Engineer: The target is a thiol-disulfide isomerase/thioredoxin from Oxalobacteraceae, possibly one domain of it: MPVLIIDNENRPQLAQILAEDGWVVACLCAAWCGSCREYQTSFTALAHRHPDTRFVWIDIEDQADLMDDLDVDNFPTLLIQRGQIVTFLGPVELDLRLAERIFLAQHTKNPAELAADAFSTAERRKWQSNGNLVLRLQNSASKMSAE

The starting antibody Fv is: VH: EVQLVQSGPELKKPGASVKVSCKASGYTFTRGKINWVRQAPGQGLEWMGWIQTSNSKTTYADDFKGRFVFSLDTSVSTAYLQISSLKAEDTAVYYCERRREDDNWGQGTLVTVSS VL: DIQVTQSPSSLSASVGDRVTITCITSTDKPYELNWYQQKPGKVPKLLISGASILQPGVPSRFSGSGSGTDFTLTISSLQPEDVATYYCLQITIKSSTFGQGTKVEIK

Computed backbone of the complex, before any changes:
Amino acid sequence: MPVLIIDNENRPQLAQILAEDGWVVACLCAAWCGSCREYQTSFTALAHRHPDTRFVWIDIEDQADLMDDLDVDNFPTLLIQRGQIVTFLGPVELDLRLAERIFLAQHTKNPAELAADAFSTAERRKWQSNGNLVLRLQNSASKMSAE
Amino acid sequence: EVQLVQSGPELKKPGASVKVSCKASGYTFTRGKINWVRQAPGQGLEWMGWIQTSNSKTTYADDFKGRFVFSLDTSVSTAYLQISSLKAEDTAVYYCERRREDDNWGQGTLVTVSS
Amino acid sequence: DIQVTQSPSSLSASVGDRVTITCITSTDKPYELNWYQQKPGKVPKLLISGASILQPGVPSRFSGSGSGTDFTLTISSLQPEDVATYYCLQITIKSSTFGQGTKVEIK
């Protein structure tokens, strides 16, 4: 599947995938980051290799009402979520192979393993309250759209 | 094409206030940030801070916390810089900047503070 | 607070010379480092983003390099139209910091 660049019109599409317990890999960045723009080609190639997973691109400044209280310290930042469980949230270097290894390490786990990991540390618990796209989509004005 | 058009030069006395405008066109104004940059005569560029145009959230550089206030009017796609209690050292050119894939600068607004 | 130290503060070189300008940042986690050119009486112009990505329409004699805390702008063969002040800018998600500038002149 092609990378979905999140905007105000397609947020319901992202919400639907997560409501169906789908996998989402989100790259968090901003338009001013030239290094991120170079990375976008590699991220698109990664998306083509994993067609059963939805790869999305989120500009956290353009989507500030969705993302503005998420504490992102570096770009690019990878957020991996299955359904209601955030499985990874952290900066990645501009290394496609590292991003794919991180993704596969999550994607090969069963639901019980994902749940255990999600609550295994204080940092991972913060991912569930702070980084959870389901909660963020529910709280944003775009989820009230009748489309 | 993206344009940032700033208000004209200002001459003020110490203790007065000034409000510089930056009108944007050629893009969706509520996407991203507007940065403000100061350049005193004969000196370098100083980043003052930014305002996020979707929600009016601001960040100010340490030297610009206090008398410097950023604001917006999204109905006319305009960002504002207000400086209160003007001092002679506030004399400078003030730029607005949109920093995205492209980099767009306003033409600058000279504010002169003189008794 | 992020500190950015740019050197030299000024330089004078002949047409055709190789010119090098350096920026040293106080943090080893720069998210983005940009280089700007400002000609007298003009607004700044972005030359290089992401330390090394040359902007469209910028002559190929300009290049950028570096990582971590040490960054370099190079003009491989200085031309008369390159007389300007050059600034590096370190950008983070929350802030930005300009270097002090380097004034480049022709001998």

Analyst: All structures and binding outcomes here come from computation, not measurement.

Engineer: Number each chain sequentially, with H: for heavy, L: for light and no prefix for the target. What outcome would you anticipate from H:R100Y?

Analyst: Essentially no change in predicted binding, so the start remains the baseline. In CDR-H3, the arginine rests against A31 and forms a salt bridge with D62. Tyrosine touches both and hydrogen-bonds to D62, apparently an adequate substitute, although a few contacts elsewhere disappear.

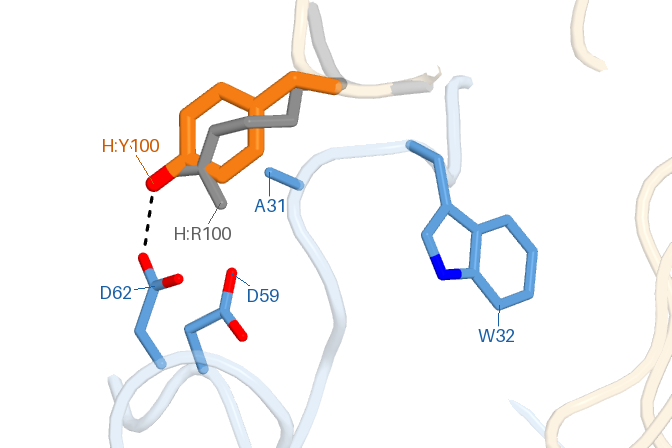
H:R100Y is shown near A31 and D62, with the old side chain gray, the new one orange and target residues blue. Here and below, any dashes link polar atoms that lie close in one sampled model; only those that persist from model to model count as bonds in the text.

Engineer: Is binding better after H:R31E+H:R100Y?

Analyst: No, it's predicted to be worse, and we keep the baseline. The tyrosine behaves as before, but in CDR-H1, an arginine lying against D62 becomes a glutamate. Since H:R100Y alone is neutral, repulsion between the two acids is the likely cost.

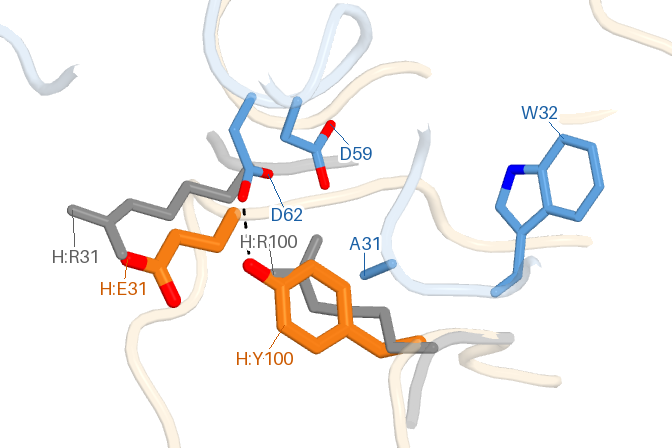
H:R31E+H:R100Y is shown with A31, W32, D59 and D62.

Engineer: If the baseline acquires H:Q52N+H:S54R, which way does binding move?

Analyst: Upward, the model says, making this the new baseline. Both sit in CDR-H2. H:N52 trades the glutamine's contact with A64 for a hydrogen bond to E61's backbone. Where serine only grazes the target, H:R54 reaches A64, hydrogen-bonds to N8 and forms a salt bridge with D65, despite the positive R11 nearby. The gain belongs to the pair, as neither edit is tried alone.

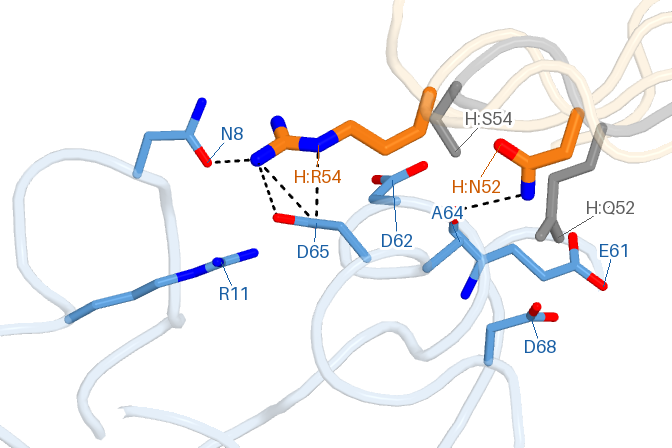
H:Q52N+H:S54R is shown with N8, R11, E61, A64 and D65.

Engineer: Does H:N52I strengthen or weaken binding?

Analyst: It's predicted to strengthen it, and we carry it forward. Isoleucine gives up the bond to E61 and only brushes E61 and A64, while the distant L:K94 gains a salt bridge with D73. The local contacts don't explain the improvement.

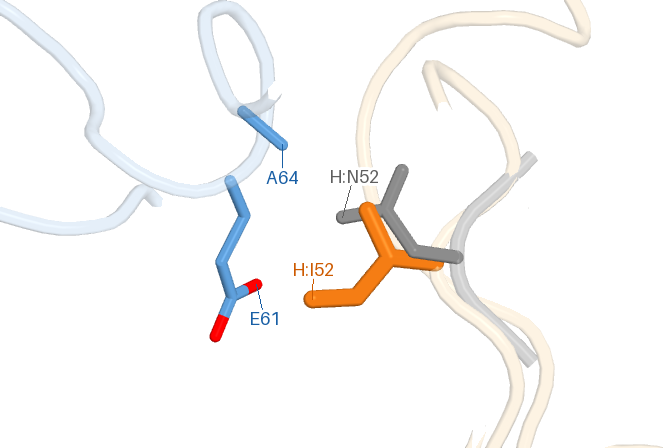
H:N52I is shown beside E61 and A64.

Engineer: What would you expect from H:I52D?

Analyst: A large predicted decline, so isoleucine stays. Aspartate makes no lasting target contact. H:G32 loses its backbone hydrogen bond to D62 and H:R54 leaves A64, and new polar contacts elsewhere don't compensate. A negative charge probably sits poorly so close to E61.

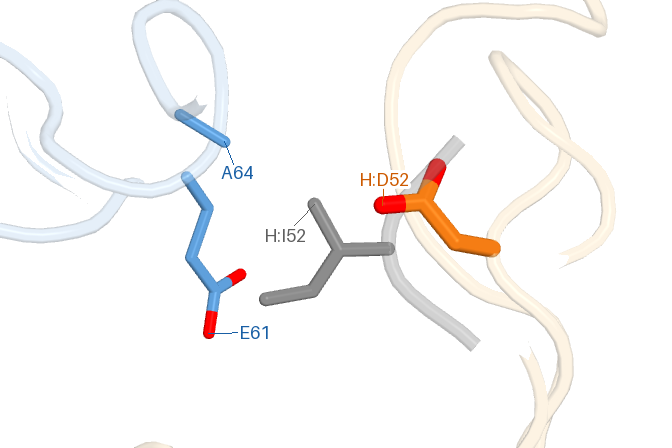
H:I52D is shown beside E61 and A64.

Engineer: Does L:I91L improve binding?

Analyst: No, the prediction is about level, and the baseline stands. Either side chain in this CDR-L3 position lies against W32, suggesting that the tryptophan accepts both hydrophobic shapes.

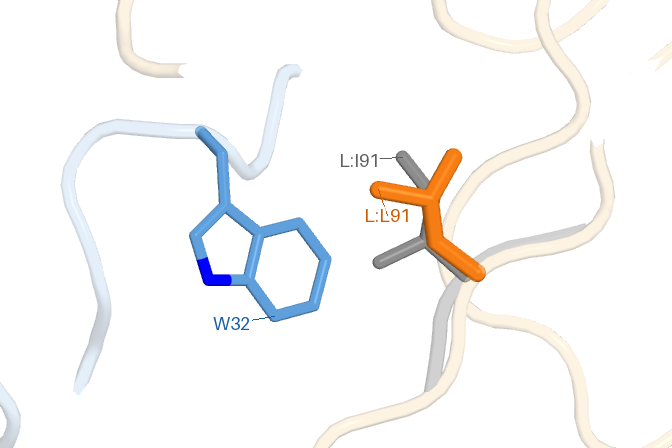
L:I91L is shown next to W32.

Engineer: Suppose the baseline takes H:R31E+H:G32N. Where does binding go?

Analyst: Sharply downward in the prediction, so we drop both. Glutamate again lies against the acidic D62. Asparagine loses the glycine's backbone hydrogen bond to D62 and hardly reaches it. Charge repulsion and a disturbed loop could both contribute, but this trial can't separate them.

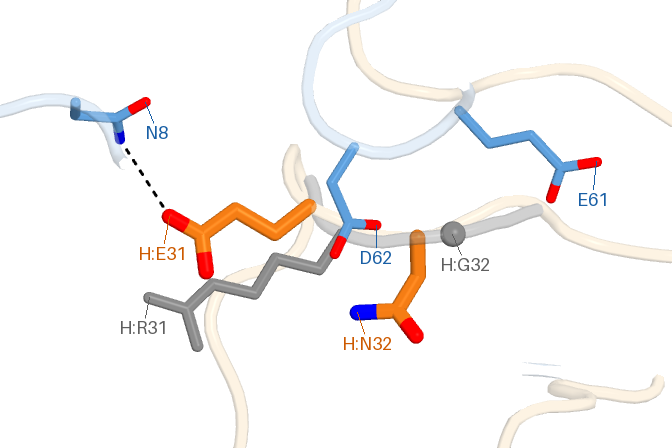
H:R31E+H:G32N is shown with N8, E61 and D62.

Engineer: Is H:R100I predicted to strengthen or weaken binding?

Analyst: To weaken it greatly, so arginine stays. Isoleucine still touches A31 but loses the salt bridge to D62, and H:E101 comes away from R37. H:R31 picks up a bridge to D62 without rescuing the result. Tyrosine's earlier tolerance suggests that this position needs a polar group reaching D62, charged or not.

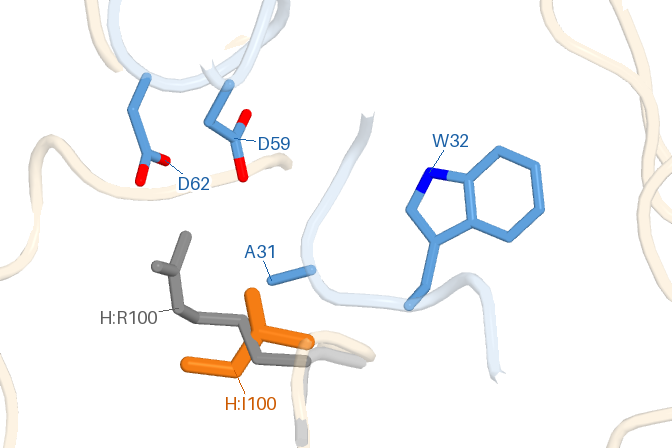
H:R100I is shown with A31, W32, D59 and D62.

Engineer: What do you anticipate for L:I93Y?

Analyst: A decline in computed binding, and the baseline holds. This CDR-L3 isoleucine lies along the target loop of V72, D73, N74 and F75. Tyrosine keeps only F75 and meets I60 and E61 instead. Its larger ring may not fit the same space.

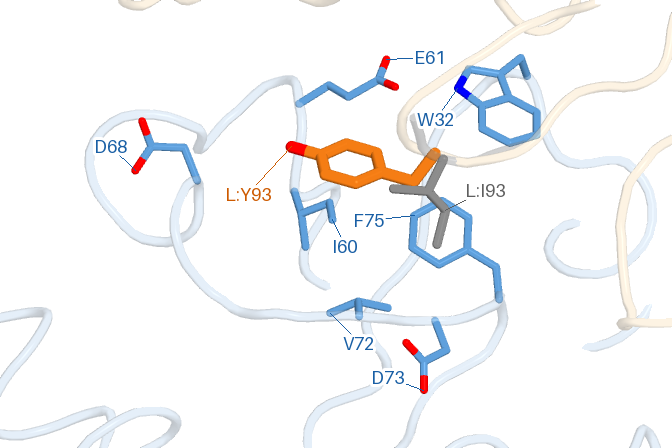
L:I93Y is shown with I60, E61, V72, D73 and F75.

Engineer: Is binding better with H:E101P+L:T92Q?

Analyst: It's predicted to be about the same, so neither is kept. In CDR-H3, proline loses the glutamate's contact with R37 and just skims A31. In CDR-L3, glutamine is as marginal to W32 as threonine. Other contacts come and go, so either both positions are tolerant or the effects cancel.

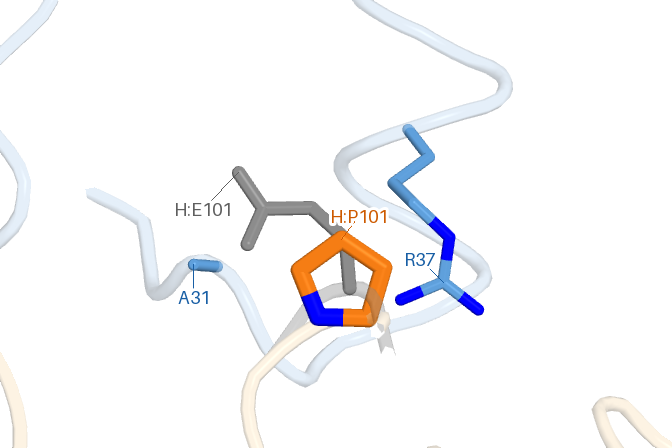
H:E101P is shown near A31 and R37.

Engineer: Which direction would binding move with L:E32L?

Analyst: Far downward, according to the model, so glutamate stays. From CDR-L1, it touches W32 and C33 and hydrogen-bonds to the backbone of G34 and S35, plus the S35 side chain. Leucine retains only W32, and the antibody shifts on the target. An acid suits the exposed backbone NH groups where a helix begins, so it probably anchors the pose.

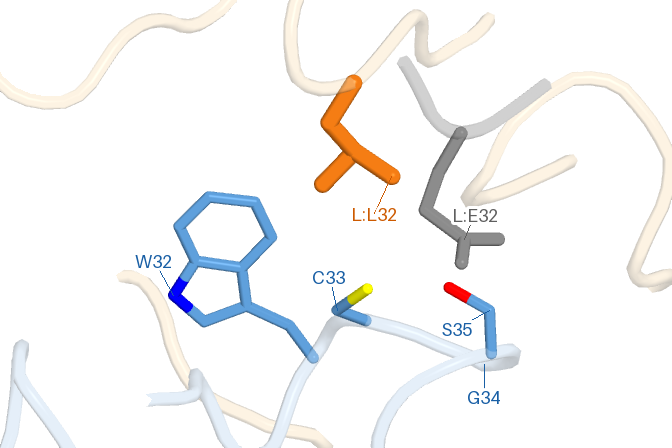
L:E32L is shown with W32, C33, G34 and S35.

Engineer: Would H:R100G make binding stronger or weaker?

Analyst: Much weaker in the model, leaving the baseline in place. Glycine loses the D62 salt bridge and makes only glancing contact with A31, W32 and R37. As with isoleucine, the missing link to D62 is a likely cause, and a floppier loop could add to it.

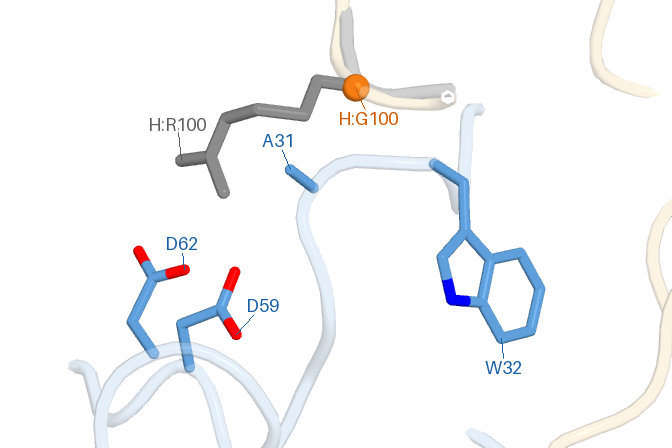
H:R100G is shown with A31, W32, D59 and D62.

Engineer: What outcome would you expect from L:Y31T?

Analyst: A predicted improvement, and it becomes the baseline. The CDR-L1 tyrosine has no consistent target contact, whereas threonine nestles against W32 and F75 and hydrogen-bonds to N74. L:K29 adds a backbone hydrogen bond to N74, though L:K94 loses its bridge to D73. The smaller side chain seems to let the loop settle closer.

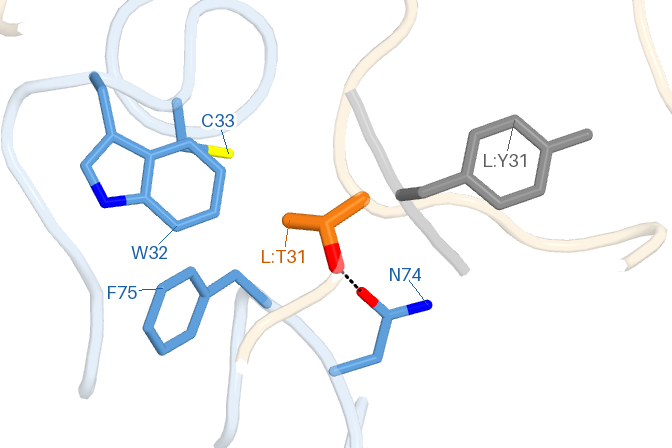
L:Y31T is shown with W32, C33, N74 and F75.

Engineer: Is binding better after L:T31V?

Analyst: No, it's predicted to be essentially unchanged, so threonine stays. Valine has nearly the same shape and touches W32, C33, N74 and F75 without the hydrogen bond. Compact fit probably matters more here than the hydroxyl.

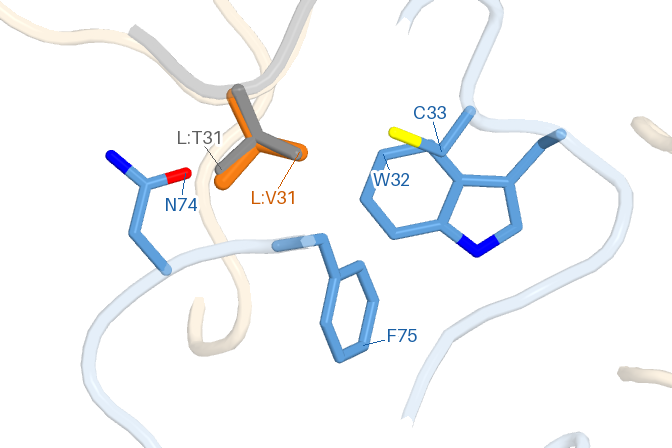
L:T31V is shown with W32, C33, N74 and F75.

Engineer: If the baseline gains H:I52V+H:R54L, which way does binding go?

Analyst: Downward, in the prediction, and neither is kept. Valine brushes E61 and A64 much as isoleucine does. Leucine still lies against A64 and D65 but loses the N8 hydrogen bond and the D65 salt bridge. Those losses are a plausible cause, though the valine may contribute.

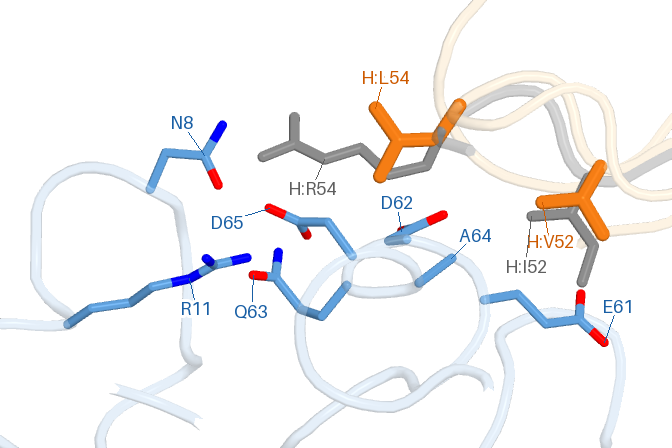
H:I52V+H:R54L is shown with N8, R11, E61, A64 and D65.

Engineer: Which design is best overall?

Analyst: The one carrying H:Q52I+H:S54R+L:Y31T. It's predicted to bind far better than the start, with a confidently modelled interface: VH: EVQLVQSGPELKKPGASVKVSCKASGYTFTRGKINWVRQAPGQGLEWMGWIITRNSKTTYADDFKGRFVFSLDTSVSTAYLQISSLKAEDTAVYYCERRREDDNWGQGTLVTVSS VL: DIQVTQSPSSLSASVGDRVTITCITSTDKPTELNWYQQKPGKVPKLLISGASILQPGVPSRFSGSGSGTDFTLTISSLQPEDVATYYCLQITIKSSTFGQGTKVEIK

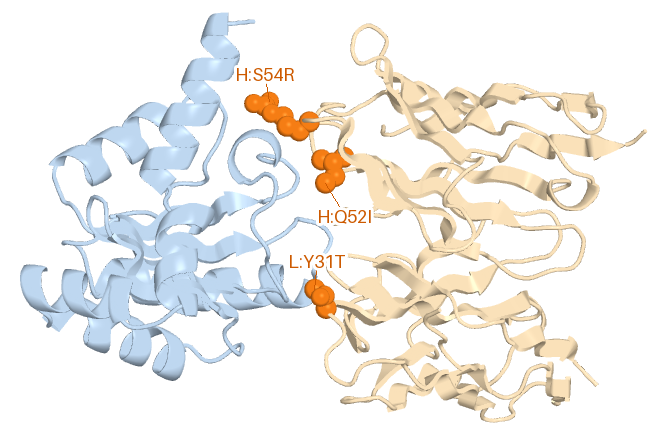
The final complex shows the target in pale blue, the binder in pale orange and side chains that differ from the start as orange spheres.

Engineer: What does this target want from a binder?

Analyst: The predictions favor positive or hydrogen-bonding partners for its acidic patch. H:R100 serves D62, with tyrosine a workable substitute, and H:R31 and the H:G32 backbone support it. H:R54 reaches D65 and N8, with isoleucine preferred nearby at H:52. H:K33, H:K57 and L:K94 pair with E61, D68 and D71, though no trial edits them.

Around W32 and F75, the predictions favor close-fitting side chains: threonine or valine at L:31, isoleucine or leucine at L:91, and isoleucine at L:93. The start of the helix at G34 appears to need a hydrogen-bond acceptor, which L:E32 supplies.

They argue against acids at H:31 and H:52, tyrosine at L:31 and L:93, and removing the polar groups at H:100 and L:32.